# Nanobody replacements against an HPr family phosphocarrier protein

The target is an HPr family phosphocarrier protein from Planctomycetota.

Target sequence: MSGMGIHRAVATVRNLRGLHMRPLGLIAKKALSFSCDIHVVRGVNRVDAKSLFDLLTLGAEAGVQLSVEASGTDADGAVLQLVALIESDFEALESPVRAV

Starting nanobody, numbered sequentially along the chain like the target: EVQLLESGGGLVQPGGSLRLSCAASGRPGIAIKKAWFRQAPGKERELVSEILYNGRTNYADSVKGRFTISRDNSKNTLYLQMNSLKPEDTAVYYCNARFLEDWGLRNYWGQGTLVTVSS

Modelled complex:
């Protein structure tokens, strides 16, 4: 039985206003849907992805690169989904739907 | 409004020690992170150390084991104890604090205090 290693991937913040309160809330909520341990790293700061207050300490502006690290049973899925979410355009999610 | 004021800079010989202070005035929100940055002549401003809302600390590799960040929340004061100082530590040191206020994060900077490490 092979052991579960640490899964890592890099995400670049694409949101123009960076990862402010609302994007970080969505990220924490997604992370909580996984059973594995998940961390987000910026420079010297490594934080629990499941804690909104921890995520707030990142100060992740547009263009910042973050490392997503996960270990445990669903770590592959967690890293993949969290990288995709971090790279999302959260401002588009806030815009009203416009009729054509 | 919140204002940050650094003190404790000065001239010190290599191997010496200094303790920087940063006093916050006003009525800040929830402190998410407080930090020390420095800027040497001709260089970009760099993180020296930070202390998070939960008391965790992080240090730049260049200062680990020599510098210690601490805080006194009852006095709204941040400290940096600098030991075993080197000429490379010469810089203007800036206090930085990030607060959660109402619906937004607020980021404040002090004016800086000069530290010179020279024979």
């Amino acid at each position: 039985m092979s052991g579960m290693g640490i899964h890592r991937a890099v995400a670049t913040v694409r949101n123009l206003r960076g990862l402010h309160m609302r994007p970080l809330g969505l990220i924490a909520k997604k992370a909580l849907s996984f059973s594995c341990d998940i961390h987000v790293v910026r420079g010297v700061n490594r934080v629990d992805a499941k804690s909104l207050f921890d995520l707030l300490t990142l100060g992740a502006e547009a263009g910042v690169q973050l490392s997503v690290e996960a270990s445990g049973t669903d770590a592959d899925g967690a890293v993949l989904q969290l990288v995709a979410l971090i790279e999302s355009d959260f401002e588009a999610l806030e815009s009203p739907v416009r009729a054509v | 409004e919140v204002q940050l004021l650094e003190s404790g800079g000065g001239l010190v010989q290599p191997g010496g020690s200094l303790r920087l202070s940063c006093a916050a005035s006003g009525r800040p929100g929830i402190a998410i992170k407080k930090a020390w940055f420095r800027q040497a002549p001709g260089k970009e401003r760099e993180l020296v150390s930070e202390i998070l809302y939960n008391g965790r600390t992080n240090y730049a590799d260049s200062v680990k084991g020599r510098f210690t960040i601490s805080r006194d929340n009852s006095k709204n004061t941040l400290y940096l104890q600098m030991n075993s100082l080197k000429p490379e530590d010469t810089a203007v040191y800036y206090c930085n604090a990030r607060f959660l206020e109402d619906w937004g994060l607020r980021n404040y900077w002090g004016q800086g205090t000069l530290v010179t490490v020279s024979s």

All structures and changes in binding described here are computed predictions, not measurements.

## Y53M, N58R and L100Y

What happens when the starting nanobody receives Y53M and N58R in CDR2, plus L100Y in CDR3?

Result: Predicted affinity decreases sharply. Originally, binder Y53 lies against target F53, D54 and T57 and hydrogen-bonds to that aspartate. Binder N58 rests on target V44 and hydrogen-bonds to target N45, while binder L100 meets target M21. The variant has no reliable placement, and no single replacement can be blamed. The starting nanobody remains the working design.

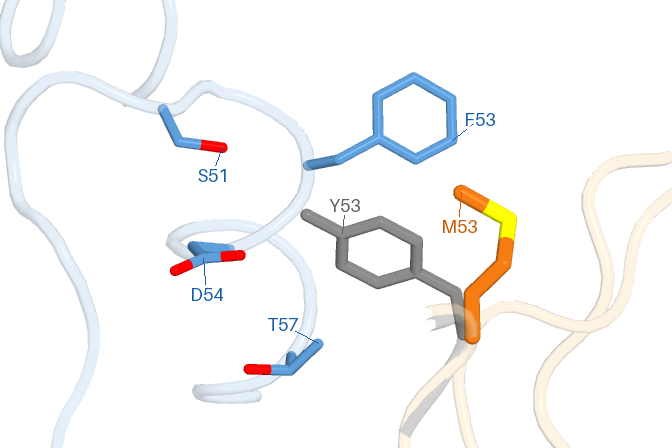
Y53M laid onto the earlier pose near target S51, F53, D54 and T57, with the old side chain gray, the new one orange and target residues blue. The close-ups each come from a single predicted structure, whose polar contacts are dashed; the text counts only contacts that most of the models share.

## K33G, L52F and Y53H

How does K33G in CDR1 fare alongside L52F and Y53H in CDR2?

Result: The modelled interface deteriorates severely, and the variant is dropped. In the working design, binder K33 hydrogen-bonds to the backbone of target T57, while binder L52 and Y53 both lean on that threonine. Changing all three may dismantle the grip around it, though the new pose is too uncertain to tell.

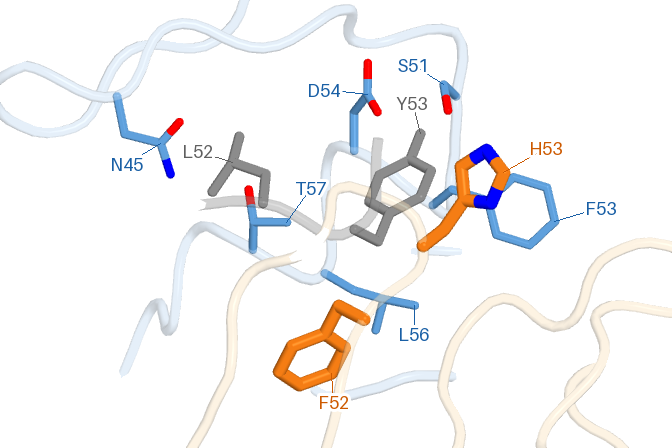
Y53H and L52F with target N45, S51, F53, D54, L56 and T57.

## N54S

What does N54S do on its own in CDR2?

Result: It is predicted to be very damaging and is not kept. Binder N54 only grazes target D54, yet serine leaves the complex without a dependable pose. So slight a contact does not explain the loss; perhaps asparagine helps shape the loop.

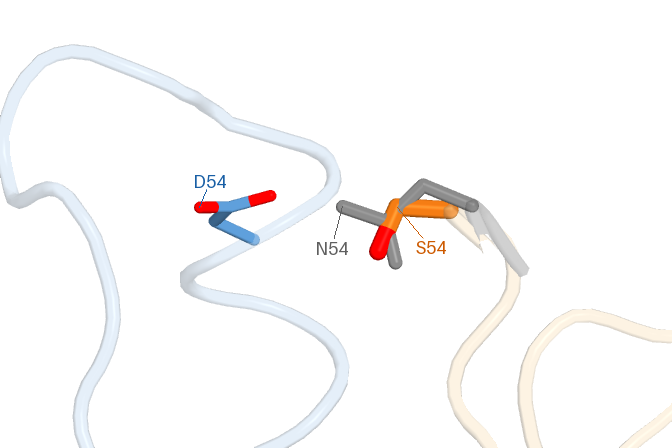
N54S laid onto the earlier pose beside target D54.

## E50D

What follows from E50D, which shortens an acidic side chain at the start of CDR2?

Result: Computed binding goes down steeply, so glutamate stays. Binder E50 lightly brushes target V44 and N45, and the aspartate variant cannot be placed with confidence. Since the charge is unchanged, reach may matter here.

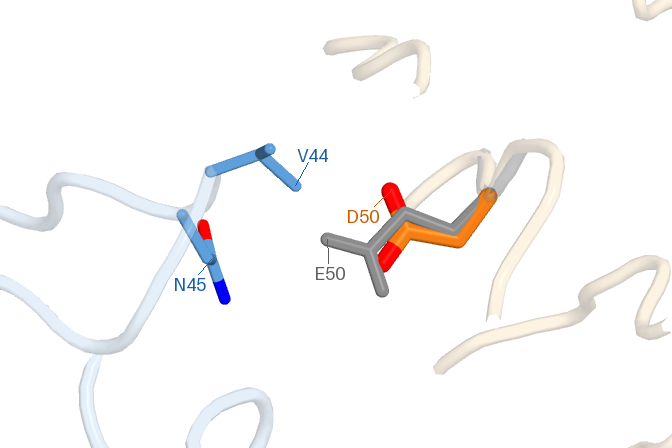
E50D laid onto the earlier pose near target V44 and N45.

## A31I

How does the nanobody respond to A31I in CDR1?

Result: Predicted affinity increases, and I31 enters the working design. Neither alanine nor isoleucine keeps steady contact with the target, and binder Y53 even stops packing against target D54, although their hydrogen bond remains. The contacts do not explain the gain. A branched side chain could be steadying CDR1.

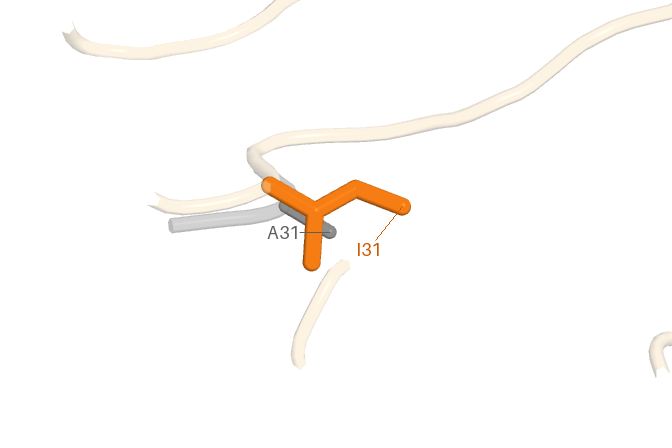
A31I, with no target residue close enough to be drawn.

## L52V

What is the effect of L52V in CDR2?

Result: The replacement is predicted to be strongly deleterious, and leucine is retained. Binder L52 sits against target T57, whereas valine yields no trustworthy arrangement. Valine is also hydrophobic but is shorter and branches nearer the backbone, which suggests that this contact needs a particular shape.

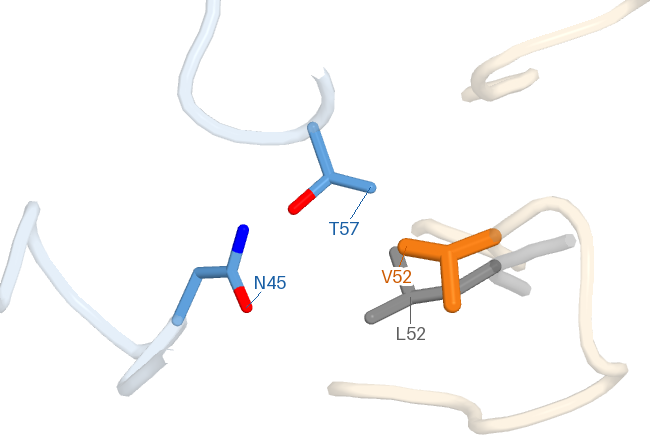
L52V with target N45 and T57.

## E101R

What comes of reversing a charge in CDR3 with E101R?

Result: The modelled interface improves, and R101 joins I31 in the working design. Neither side chain engages the target consistently, so no direct contact accounts for this. Longer-range electrostatics or a change in loop conformation are possible causes.

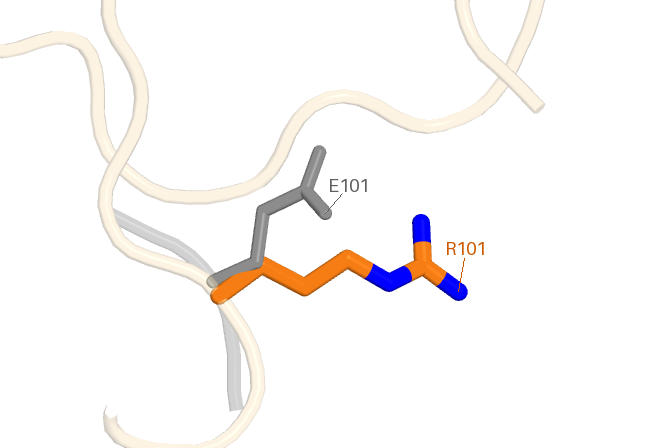
E101R, with no target residue near enough to be drawn.

## L52Y, N58G and L100A

Where do L52Y and N58G in CDR2, combined with L100A in CDR3, lead?

Result: Computed binding goes down a long way, and none is adopted. Tyrosine adds bulk where binder L52 meets target T57, glycine removes the side chain that bonds to target N45, and alanine shortens the reach toward target M21. Any of these could explain why no convincing pose emerges.

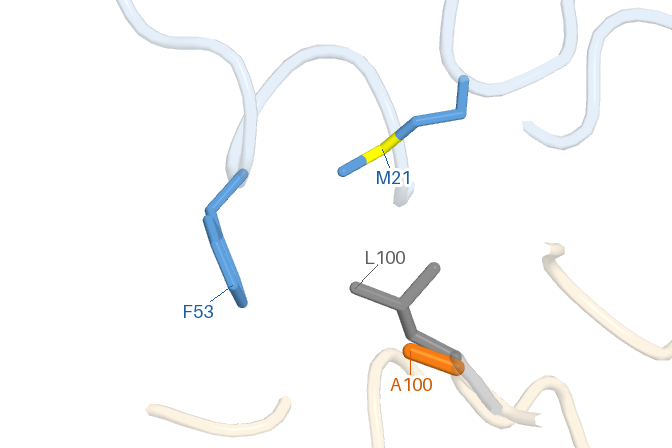
L100A laid onto the earlier pose near target M21 and F53.

## R56N, N58Q and L105F

What if R56N and N58Q in CDR2 accompany L105F in CDR3?

Result: The set is predicted to be highly damaging, leaving the working design unchanged. Binder R56 normally hydrogen-bonds to the backbone of target R46, binder N58 bonds to target N45, and binder L105 nestles against target L56. All three side chains change size, and the variant's uncertain placement cannot show which matters.

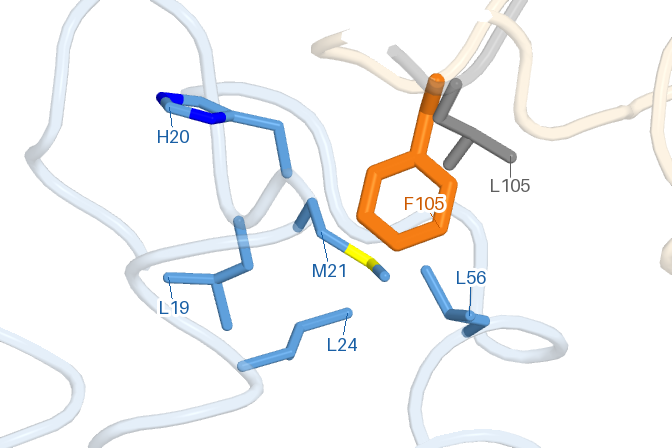
L105F laid onto the earlier pose among target L19, H20, M21, L24 and L56.

## Y59W

How does exchanging one aromatic residue for another, Y59W at the end of CDR2, turn out?

Result: It is predicted to be neutral and is not carried forward. Tyrosine and tryptophan each make only glancing contact with target V44. The position seems to lie at the rim of the interface, where a larger ring adds little.

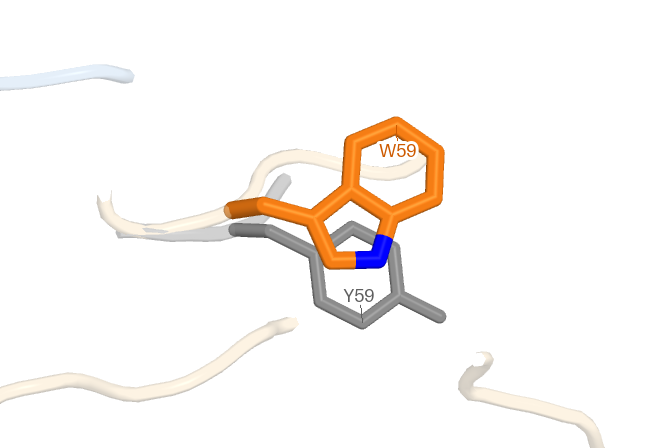
Y59W, with no target residue close enough to appear.

## I32F, K33S and L52Y

What do I32F and K33S in CDR1 do together with L52Y in CDR2?

Result: Predicted affinity decreases greatly, and the variant is set aside. Binder I32 fits against target F53, L56 and T57, while binder K33 and L52 also press on that threonine. The new rings may crowd this helical surface, and serine probably cannot reach the backbone as lysine does. Without a credible pose, these remain guesses.

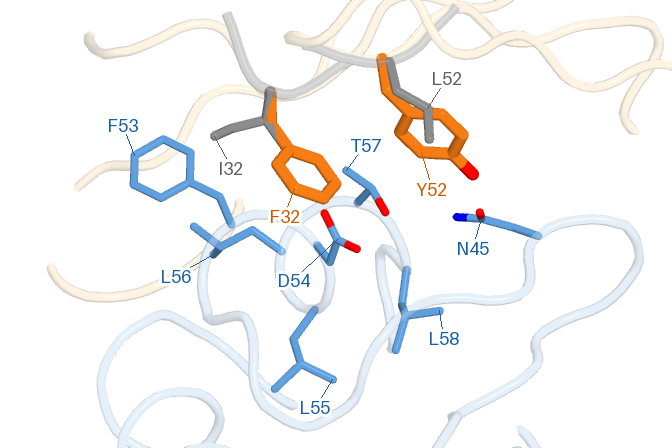
I32F and L52Y laid onto the earlier pose with target N45, F53, D54, L55, L56, T57 and L58.

## R98L

What changes with R98L in CDR3?

Result: The replacement is predicted to be tolerated, with no clear gain, so arginine stays. Binder R98 forms a salt bridge with target E61, whereas leucine merely skims target L56 and G59. The bridge appears dispensable, perhaps because water competes for both charges.

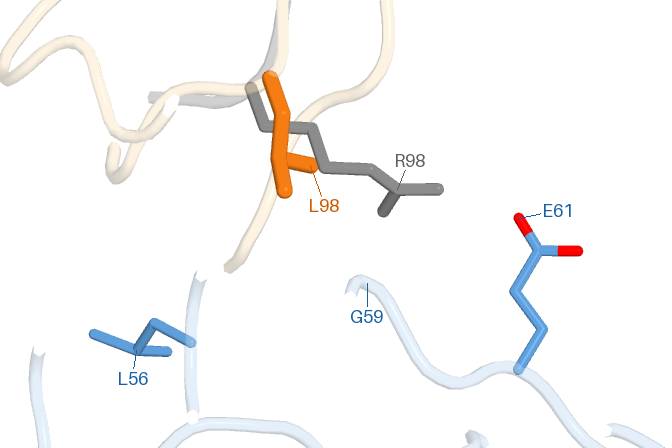
R98L with target L56, G59 and E61.

## K33Y, N58L and L100R

How do K33Y, N58L and L100R, one in each CDR, behave together?

Result: The modelled interface deteriorates drastically, and all three are discarded. The variant replaces the binder side chains that hydrogen-bond to target T57 and N45, and puts a charge where leucine meets hydrophobic target M21. It finds no well-defined pose, and the individual effects cannot be separated.

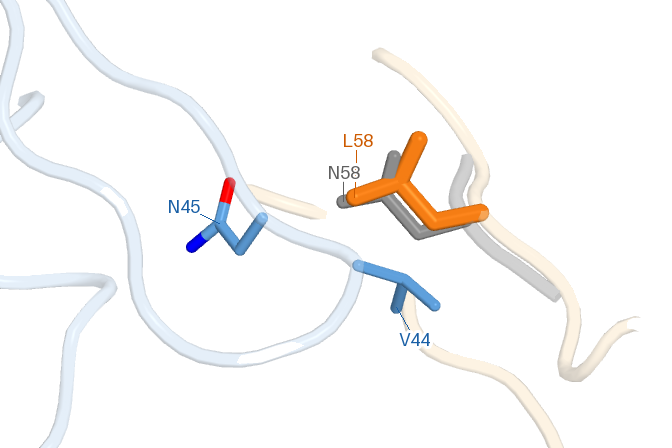
N58L laid onto the earlier pose near target V44 and N45.

## Y53R

What does Y53R alone do in CDR2?

Result: Computed binding goes down heavily, so tyrosine remains. Binder Y53 packs against target F53 and T57 while hydrogen-bonding to target D54. Arginine could in principle pair with that aspartate, but the variant has no secure placement. A polar tip without the ring seems insufficient.

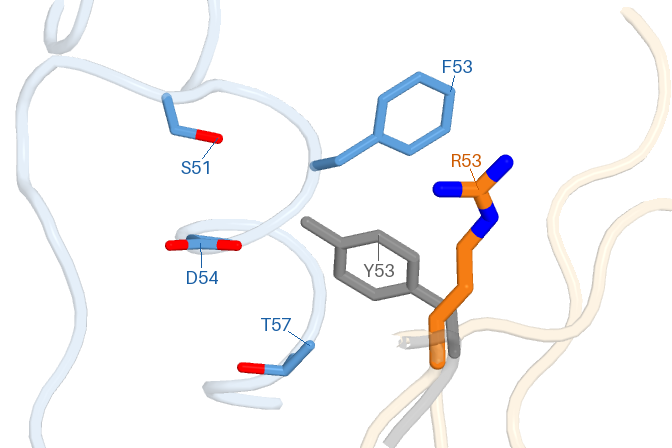
Y53R with target S51, F53, D54 and T57.

## K33L

What is the consequence of K33L in CDR1?

Result: This replacement is predicted to be severely deleterious and is not adopted. Binder K33 both lies along target T57 and hydrogen-bonds to its backbone; with leucine, the pose becomes unreliable. Glycine, serine and tyrosine, tried only in combinations, also lack the long, amine-tipped chain that this site appears to need.

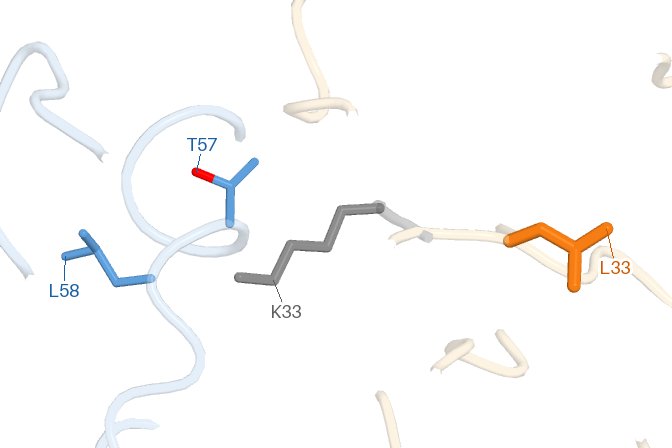
K33L laid onto the earlier pose beside target T57 and L58.

## N58R

How does N58R in CDR2 fare by itself?

Result: Predicted affinity decreases dramatically, and asparagine is kept. Binder N58 fits against target V44 and bonds to target N45, but arginine gives no dependable complex. A compact amide probably suits this spot, consistent with the declines in combinations containing glycine, glutamine or leucine.

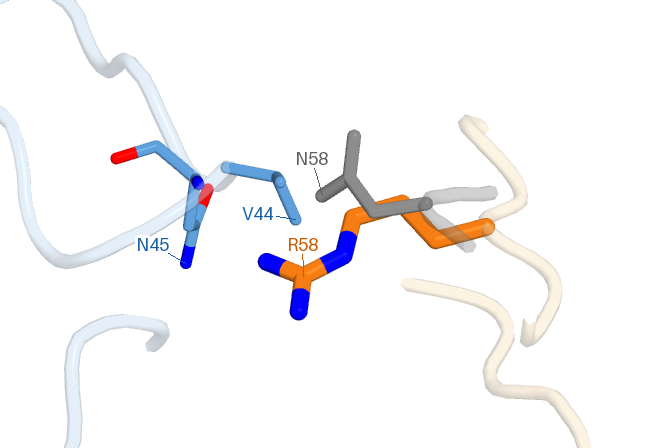
N58R with target V44 and N45.

## Y53L

What about Y53L in CDR2?

Result: It is predicted to be very damaging, and the working design stands. Leucine could offer hydrophobic contact to target F53 and T57 but cannot hydrogen-bond to target D54, and the variant's position is unresolved. Like arginine, methionine and histidine, it lacks tyrosine's pairing of a broad ring with a hydroxyl, which may be what counts.

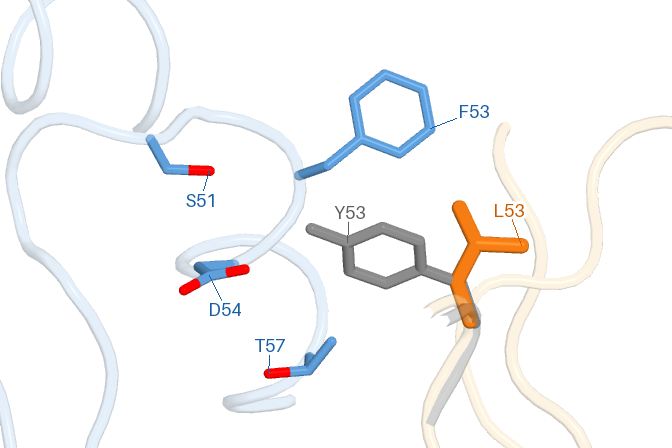
Y53L laid onto the earlier pose near target S51, F53, D54 and T57.

## E50Q

What happens when E50Q removes a charge at the start of CDR2?

Result: The modelled interface deteriorates substantially, so E50 is retained. Glutamine still brushes target N45 but no longer V44, and binder N58 switches its hydrogen bond from target N45 to the backbone of target V44. Together with E50D, this suggests that both the length and charge of glutamate help organize this region.

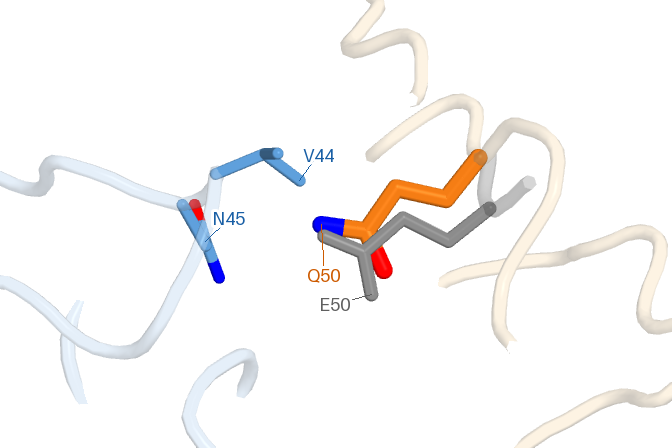
E50Q with target V44 and N45.

## N54D, L100I and W103E

What does N54D in CDR2 do in company with L100I and W103E in CDR3?

Result: The combination is predicted to be advantageous, and all three enter the working design. Binder I100 keeps leucine's contact with target M21, while binder E103 gives up the one tryptophan made there. Binder D54 sits near target D54, a normally unfavorable meeting of like charges. However, binder R56 leaves the backbone of target R46 and forms a salt bridge with target D54, which may compensate. Unlike serine, aspartate also preserves asparagine's shape. No replacement can be credited individually.

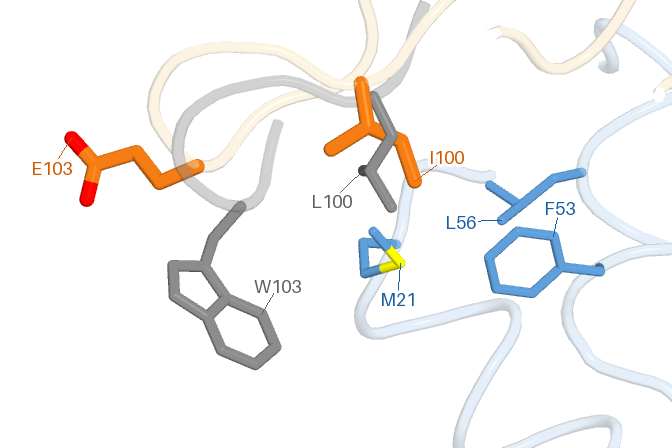
L100I and W103E with target M21, F53 and L56.

## The resulting design

The best design carries A31I, N54D, L100I, E101R and W103E. Its predicted binding is much better than that of the starting nanobody, and its interface is modelled with moderate confidence.

Final sequence: EVQLLESGGGLVQPGGSLRLSCAASGRPGIIIKKAWFRQAPGKERELVSEILYDGRTNYADSVKGRFTISRDNSKNTLYLQMNSLKPEDTAVYYCNARFIRDEGLRNYWGQGTLVTVSS

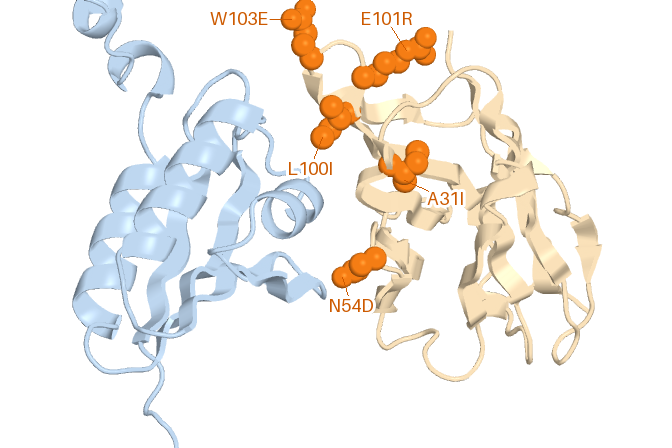
The whole final complex, with the target pale blue, the binder pale orange and side chains that differ from the start as orange spheres.

## What this target wants from a binder

The predictions favor a close fit around the target's helical residues F53, D54, L56 and T57. Binder I30 and I32 supply hydrophobic contact from CDR1, and binder K33 reaches the backbone of target T57. In CDR2, they favor leucine at 52 against that threonine, and tyrosine at 53 to combine packing with a hydrogen bond to target D54. Binder R56 adds a salt bridge to the same aspartate.

Beside target V44 and N45, the models prefer a short amide at binder position 58 and glutamate at 50. In CDR3, aliphatic side chains at 100 and 105 cover target M21 and L56, although neither position is tested alone. Binder positions 59 and 98 allow some latitude, and I31 and R101 are predicted to help without steady target contact.

The predictions argue against shortening binder L52, removing the amine of K33, trading away the ring and hydroxyl of Y53, putting serine at 54 or arginine at 58, and shortening or neutralizing E50. Even a conservative replacement at a lightly contacting position can be costly in these models.